Editing a nanobody against a Bacillota guanylate kinase

This site on guanylate kinase from Bacillota posed a problem of mixed chemistry. Arginines and carboxylates lay among tyrosines, valines and polar loops, so a binder had to cover nonpolar surface while replacing the hydrogen bonds that polar groups would otherwise make with water. All structures and binding effects described here came from computation, not from measurement.

Target sequence: MDKKIIVITGASGTGKTTISKYLKNTYRIPSVITHTTRLPRDGEKNGIDYYFETEDSFFKNHYLEKVEYSGHWYGSSEESLNKTWKKYNTASIVVDTQGAISYKERYGENAIVIFLEVDYDTVAQRLKLRGDDHKRLISRINSDEFLRDLRIPKELEGKSYKIINNDIEITKKRVDQIIKSEKVN

Starting nanobody (VHH): QVQLQESGGGLVQAGGSLRLSCAASERIPSSYVMGWFRQAPGREREFLAQINWGSGFTYYAESVKDRTTISRDNAKNTVYLEMNNLNADDTGIYFCAAMLFEYGSEEVEEEYWGQGTQVTVSS

Computed backbone of the complex, before any changes:
């Protein structure tokens, strides 16, 4: 049975985490545990939220993708994916669009890329309705990372599933269709 | 620790313009978003404009976008706010902020604020 990785990507606020949880709860498709050199926050546990590494231990792994952000490293490793694949035929991961390109280049047809998209007005409206400090949340939706990941990159066009996530129940149905068509068990 | 210092406030005549500066004590990393806020007497703090330090991409509050410009000078670690056609409603304390979001999240990880500079618009 071929091993597969479902790669979920898109800008912040497009529902990536919700879809990751849906895959775990409905299909028993686990998320790959990624690595970071930042220290754990209160409530975070090593081997659950991240593998919390030193710089020395971080660079002993073989990364499928990695990024330096604000003085800390983040990445997903072959080692962690292979550990998950020992127990499960299919795993999932949430990455930025550059990470998704790396996964598709590495695994070809065995990387099932799902790009989540919403339009800018929809994201802004959702953030206003939450009742949080929307001024800071509005600032987030225009960060360089958000803008980079807002549109499907050229490298993934024709090689990924694009889902416009304006309604989560419709999005889940599209995910169900993808699971069926890719014969993911 | 990043420390931010605003300058350029003071008394401005209605219809006039302001130009504020905000100097950072250290090199601003490219992942940061720099912004300007203001607080009028008796009101909540209000977002005005932001600039992505790395790319230079800008975003403005709808209420001021037609008369406001944010810019940066990377070499001087300084962000600027220009606002034209001032009126009495523009009176308040103007704050500079630097924000870093958590990797992969919408939550603010680091947040630095200046002390603020008073702008008073007279008729």
């Amino acid at each position: 049975m071929d091993k597969k990785i479902i790669v979920i990507t898109g800008a912040s606020g497009t529902g990536k985490t919700t879809i990751s949880k849906y895959l775990k709860n409905t299909y028993r498709i686990p998320s790959v545990i990624t690595h970071t050199t930042r220290l754990p926050r209160d409530g975070e546990k090593n081997g659950i939220d991240y593998y919390f590494e030193t710089e020395d231990s971080f660079f002993k792994n073989h990364y499928l993708e990695k990024v330096e952000y604000s003085g800390h490293w983040y990445g997903s490793s072959e080692e962690s994916l292979n550990k998950t694949w020992k127990k499960y035929n299919t795993a999932s991961i949430v990455v930025d669009t550059q990470g998704a390109i790396s996964y598709k280049e590495r695994y070809g047809e065995n990387a099932i890329v799902i790009f989540l998209e919403v339009d800018y007005d929809t994201v802004a409206q959702r953030l206003k309705l939450r009742g949080d400090d929307h001024k800071r949340l509005i600032s987030r939706i225009n960060s360089d990372e958000f803008l980079r990941d807002l549109r499907i990159p050229k490298e993934l066009e024709g090689k990924s599933y694009k889902i416009i996530n304006n309604d989560i129940e419709i999005t889940k149905k599209r995910v169900d269709q993808i699971i069926k068509s890719e014969k993911v068990n | 620790q990043v420390q931010l210092q605003e300058s350029g406030g003071g008394l401005v005549q209605a219809g006039g313009s302001l130009r504020l500066s905000c100097a950072a004590s250290e090199r601003i990393p490219s992942s940061y978003v720099m912004g300007w806020f203001r607080q009028a007497p008796g009101r909540e703090r209000e977002f005005l404009a932001q600039i992505n330090w790395g790319s230079g991409f800008t975003y403005y509050a709808e209420s001021v976008k037609d008369r406001t410009t944010i810019s940066r000078d990377n070499a001087k670690n300084t962000v600027y706010l220009e606002m034209n056609n001032l009126n009495a409603d523009d009176t308040g304390i103007y704050f500079c902020a630097a924000m870093l979001f958590e990797y992969g999240s919408e939550e603010v990880e680091e947040e630095y604020w200046g002390q603020g500079t008073q702008v008073t618009v007279s008729s």

Numbering is sequential along each chain rather than by an antibody scheme, and every edit was to the binder. At the start, its third binding loop, CDR3, lay against target Y69 and several arginines, while CDR2 met the target's N142 to L147 stretch. Each mutant was made from the running best and compared with it.

F101E/Y103W changed CDR3, where F101 touched target S139 and R140 and hydrogen-bonded through its backbone to Y69, and Y103 lay against target V67, Y69 and Y74. The mutant was predicted to roughly preserve affinity and was not kept. W103 covered the same patch and E101 hydrogen-bonded to target S139, but the pose shifted and binder Q50 lost that serine, so gains and losses may have cancelled.

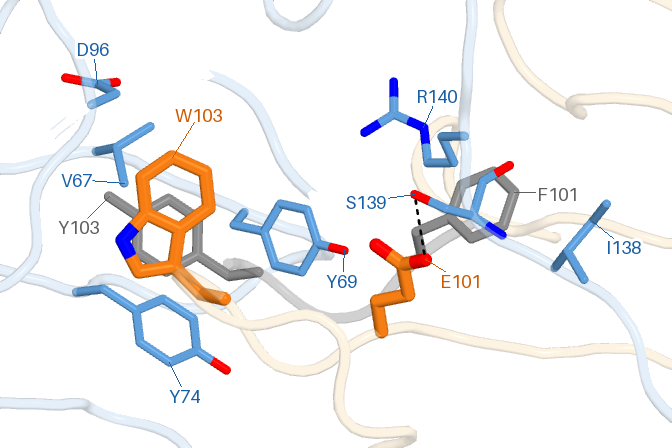
Y103W and F101E near target V67, Y69, Y74 and S139, with old side chains gray, new ones orange and target residues blue. In every panel, a dashed line is a polar contact in that particular model; a bond that most other predictions lack is treated as absent in the text.

S30Y/S105N replaced a CDR1 serine that grazed target D144 and a CDR3 serine whose backbone hydrogen-bonded to target R140. The predicted change in binding was a decrease. The mutant could not be placed reliably, so no contacts explained the loss.

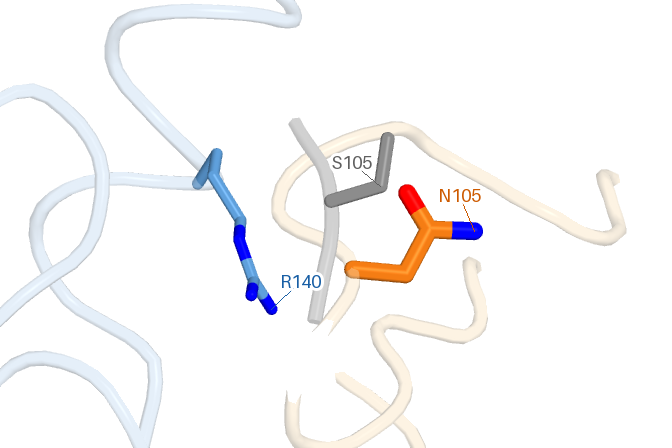
S105N beside target R140, with the mutant laid onto the earlier design's pose.

G54T/S105Y altered the same CDR3 serine and a CDR2 glycine at the edge of target D144. This form was predicted to grip the target less tightly. Its pose was uncertain, though added bulk at either position was a plausible cause.

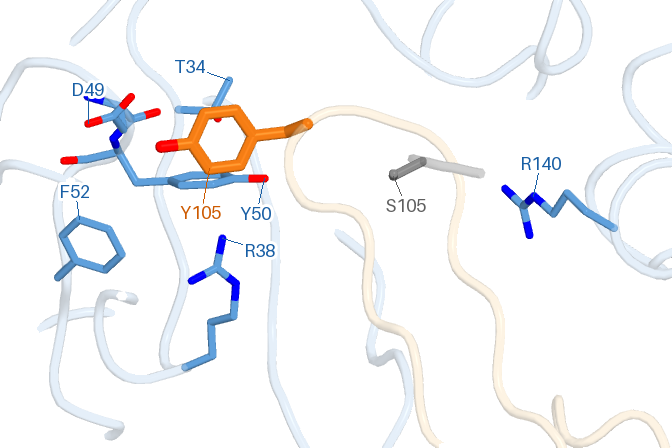
S105Y laid onto the earlier design's pose, near target R38, Y50 and R140.

In Q50Y/Y59Q, both in CDR2, the old glutamine hydrogen-bonded to target S139, and the old tyrosine bonded to target Y120 and touched I138 and N142. The computed verdict was unfavorable. No dependable pose emerged; perhaps the exchanged side chains, with their different reach, could not serve each other's partners.

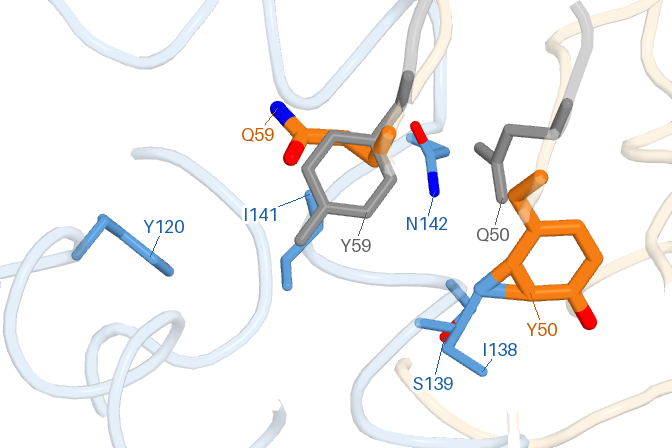
Q50Y and Y59Q with target Y120, I138, S139 and N142.

G54Y/Y59F enlarged the glycine near target D144 and removed the hydroxyl from the tyrosine bonded to target Y120. By the model's reckoning, it bound about as well as the running best, which stayed unchanged. Y54 found no steady partner, F59 still touched target I138, and in a shifted pose binder Q50 traded target S139 for the I138 backbone. The bond to target Y120 therefore seemed dispensable here.

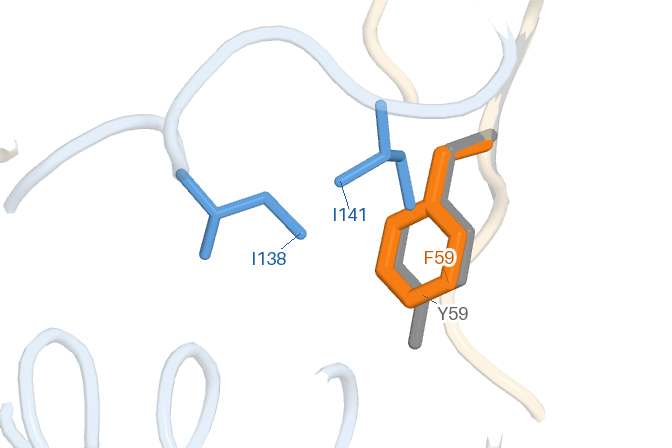
Y59F near target I138 and I141, with the old binder laid onto the new pose.

Y103S removed the ring resting on target V67, Y69 and Y74. It was predicted to reduce affinity. The pose was unresolved, but serine was probably too small to shield this nonpolar patch from water.

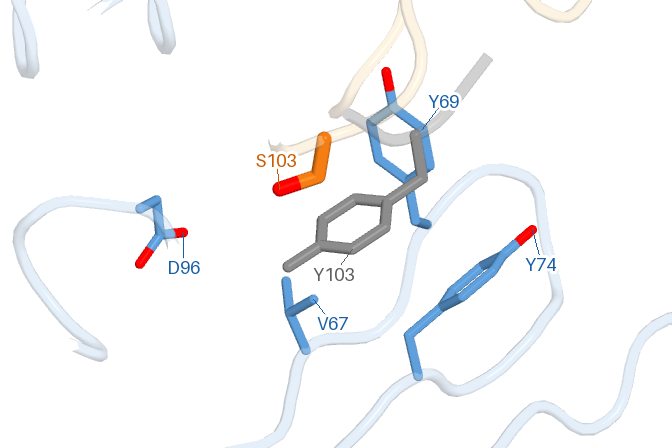
Y103S with target V67, Y69, Y74 and D96.

Y59L/Y103I put aliphatic side chains in place of the tyrosines touching target I138 and the Y69 patch, respectively. Predicted binding decreased. Without a reliable pose, this only hinted that hydrophobicity alone could not replace one or both tyrosines.

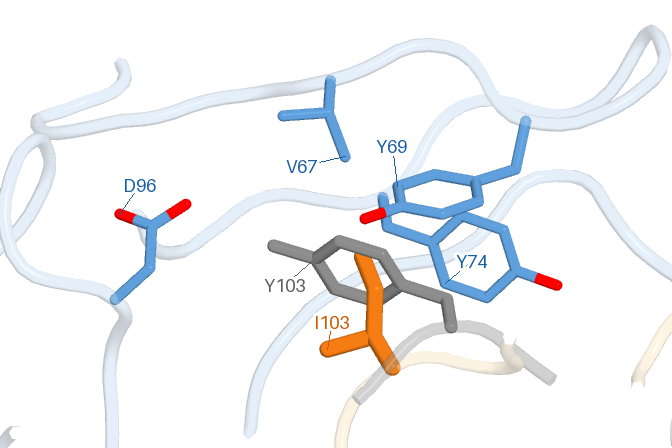
Y103I with target V67, Y69, Y74 and D96.

S31E/V33I/F101W changed CDR1 residues touching target Y69 and S143, respectively, along with the phenylalanine against target S139 and R140. This form was predicted to grip more tightly and became the running best. E31 added a hydrogen bond to the target's S70 backbone, I33 also reached target I138, and W101 retained target Y69 and R140, although binder Q50 and E106 lost some contact. Fuller packing and the new bond may have outweighed those losses, but no single edit could be credited.

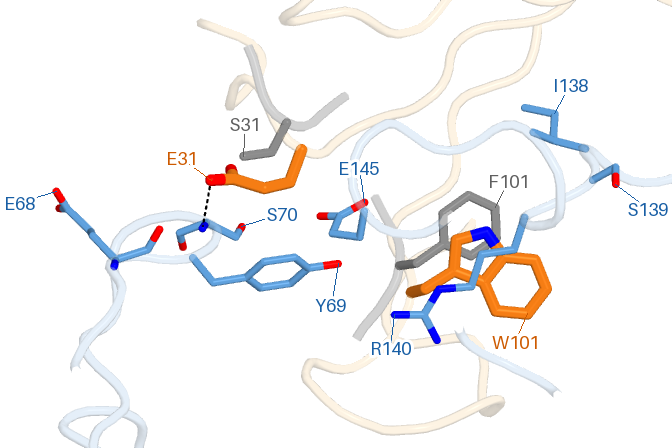
F101W and S31E near target Y69, S70, S139 and R140.

Y32F/Y103W altered a CDR1 tyrosine that skimmed target S70 and the tyrosine on the target's Y69 patch. The computed call was strongly unfavorable. No trustworthy pose was found. Since W103 had been tolerated alongside E101, the cause might have been F32, or crowding in a loop that now also held W101.

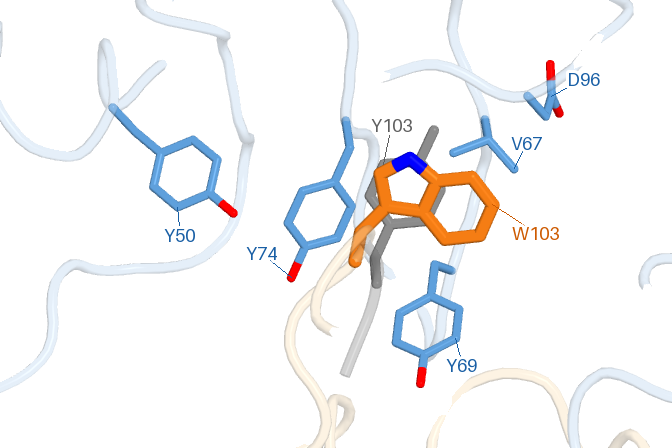
Y103W among target Y50, V67, Y69, Y74 and D96.

Y103R changed only the tyrosine against target V67, Y69 and Y74. The model rated it a weaker binder than the running best. Arginine kept those contacts and formed a salt bridge with target D96, while binder E106 lost its bond to the target's G13 backbone. The ion pair may not have repaid that loss and the cost of stripping water from a charge.

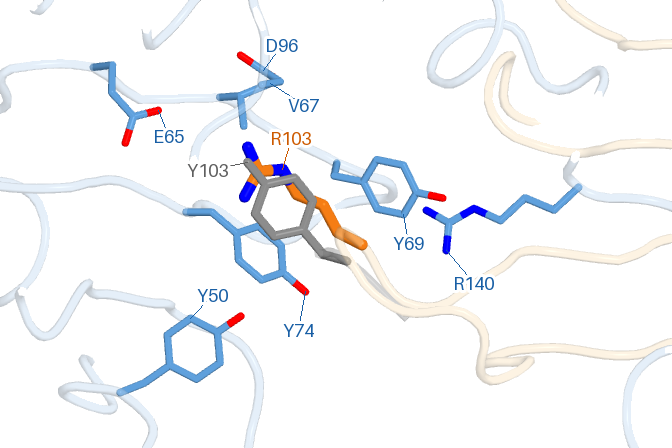
Y103R with target V67, Y69, Y74 and D96.

S30G/Q50E/E106V replaced the serine near target D144 and residues hydrogen-bonded to the target backbone, Q50 at S139 and E106 at G13. It was predicted to reduce affinity greatly. The pose was uncertain, but valine has no hydrogen-bonding side chain and charged glutamate lacks glutamine's donor, so either bond could have suffered.

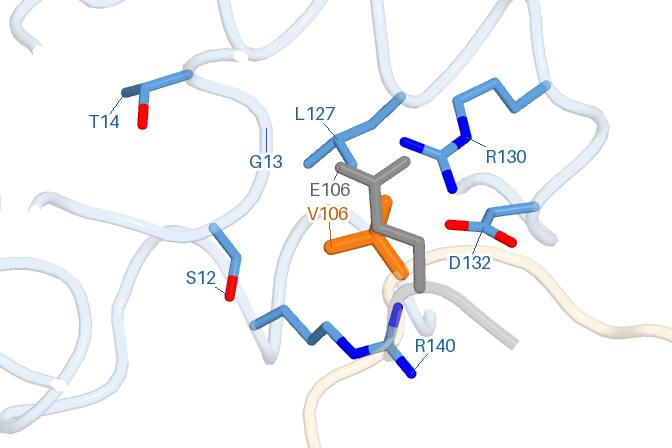
E106V near target S12, G13, T14 and R130.

G54S/A97L/E106D changed the glycine bordering target D144, a CDR3 alanine without steady target contact, and the glutamate bonded to target G13. The computed result was a large decrease in binding, with no settled pose. Aspartate may have been too short to reach, or leucine may have disturbed the base of the loop.

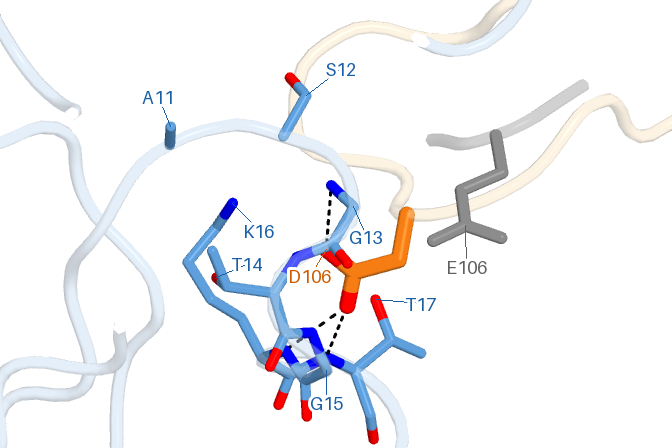
E106D beside target residues A11 through T17.

Y32W/Y103F/S105N revisited the residues that brushed target S70, covered the target's Y69 patch and made a backbone bond to target R140. This form was expected to hold the target less tightly. Those interactions all persisted, and binder E109 gained packing against target R41, so the contacts did not explain the decline.

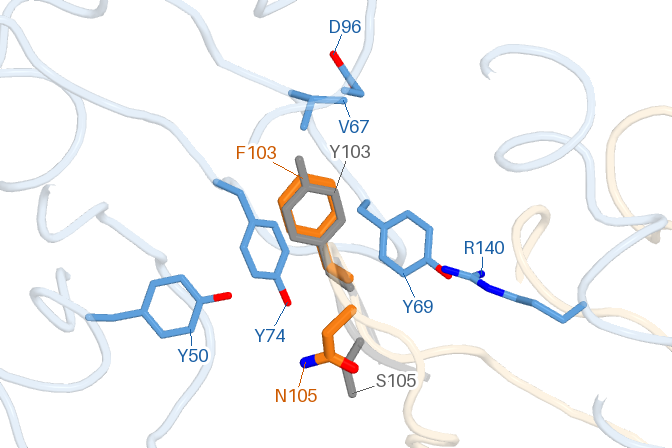
Y103F and S105N with target V67, Y69, Y74, D96 and R140.

P29F/G104L enlarged a CDR1 proline and a CDR3 glycine that made only glancing contact with target S70 and R140, respectively. The computed verdict was favorable, and both edits were carried forward. F29 settled against target S70 and G71, and L104 against target V95 and D96. Either or both probably helped by burying surface the binder had left unused.

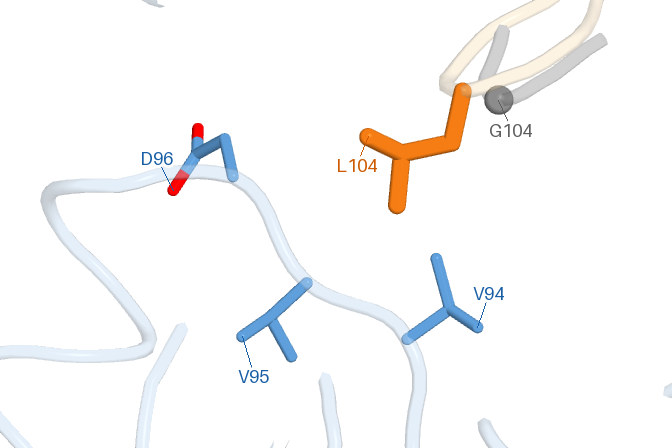
G104L beside target V94, V95 and D96.

E109L removed a CDR3 glutamate that lay against target R41 and formed a salt bridge with it. By the model's reckoning, this was a stronger binder, and it became the running best. L109 contacted target R38 and R41, and binder E102 gained hydrogen bonds to target Y50 and Y74, though binder W101 lost one to target S139. Arginine offers a hydrocarbon stem and a flat face, and covering these may have been worth more than the ion pair.

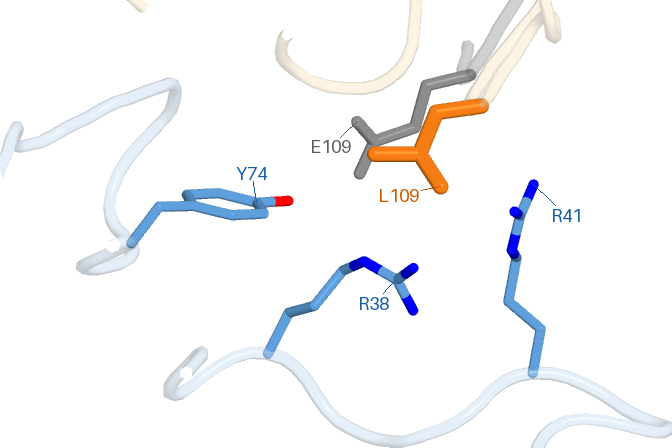
E109L with target R38, R41 and Y74.

S55T/L100I changed a CDR2 serine that hydrogen-bonded to target D144 through both backbone and side chain, and a CDR3 leucine against target Y69 and S70. It was predicted to reduce affinity sharply. I100 kept the leucine's partners, whereas T55 left target D144 for S143 and the N142 backbone. Losing the aspartate seemed the likelier cause, though the edits were not separated.

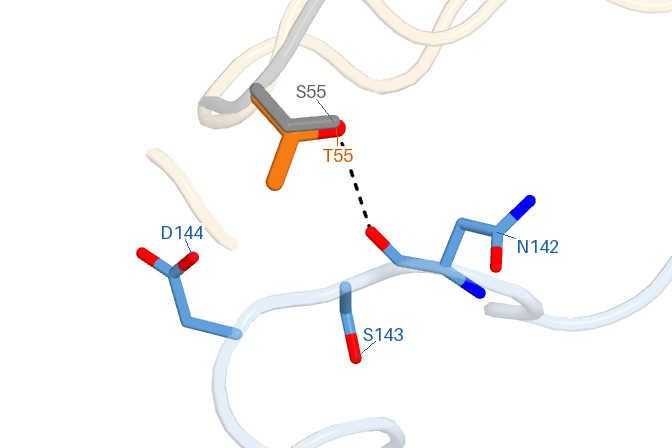
S55T near target N142, S143 and D144, with the old binder laid onto the new pose.

E31S/N52F/S55A reverted the glutamate bonded to the target's S70 backbone and replaced CDR2 residues bonded to target D144, of which N52 also held the target's N142 backbone. Predicted binding fell steeply. The complex could not be modelled confidently, but neither phenylalanine nor alanine can offer a carboxylate a side-chain hydrogen bond, which again suggested a role for target D144.

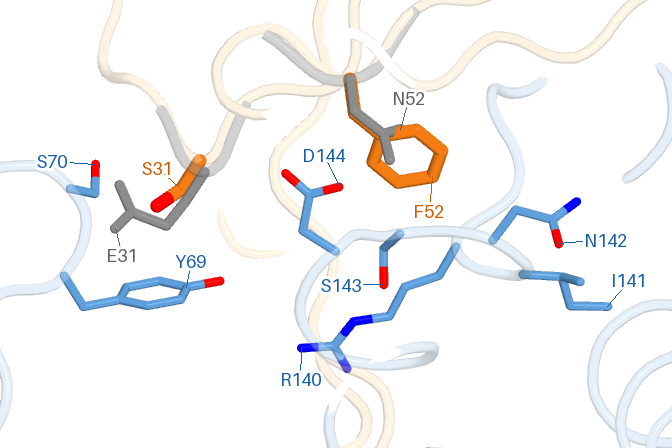
N52F and E31S laid onto the earlier design's pose, near target Y69, S70, N142 and D144.

The best design overall carried P29F/S31E/V33I/F101W/G104L/E109L. It was predicted to bind far better than the start, with moderate confidence in the modelled interface.

Final sequence: QVQLQESGGGLVQAGGSLRLSCAASERIFSEYIMGWFRQAPGREREFLAQINWGSGFTYYAESVKDRTTISRDNAKNTVYLEMNNLNADDTGIYFCAAMLWEYLSEEVLEEYWGQGTQVTVSS

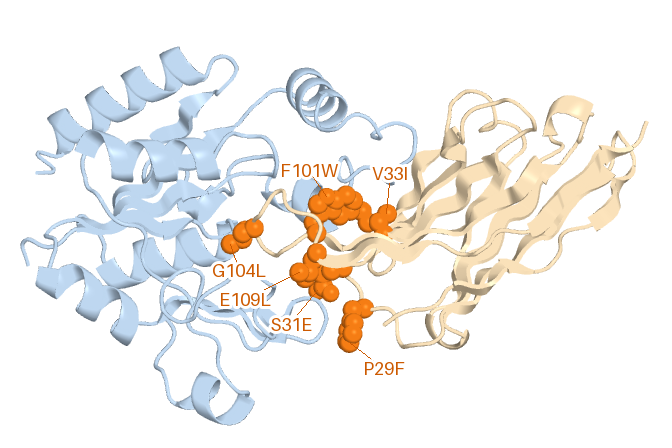
The whole final complex, with the target pale blue, the binder pale orange and side chains that differ from the start as orange spheres.

The predictions favored a binder that extended its nonpolar contact while keeping its polar anchors. In CDR3, that meant tyrosine at 103, covering target V67, Y69 and Y74 and, in the final model, hydrogen-bonding to D96. Leucine suited 104, against target V94 to D96, and 109, against target R38 and R41. The best design also had phenylalanine at 29 and glutamate at 31 near target S70, with isoleucine at 33 and tryptophan at 101 against target I138. Of the retained edits, only E109L was tested alone.

The favored polar anchors were N52 and S55 as donors to target D144, Q50 at the target's S139 backbone, and a full-length glutamate at 106 reaching target G13. The predictions argued against replacing these or enlarging S105, although that evidence came from combined edits, and against a small or positively charged residue at 103. They also gave no reason to value a salt bridge for its own sake: the mutant that added one at 103 was predicted to bind more weakly, and the one that gave one up at 109 more strongly.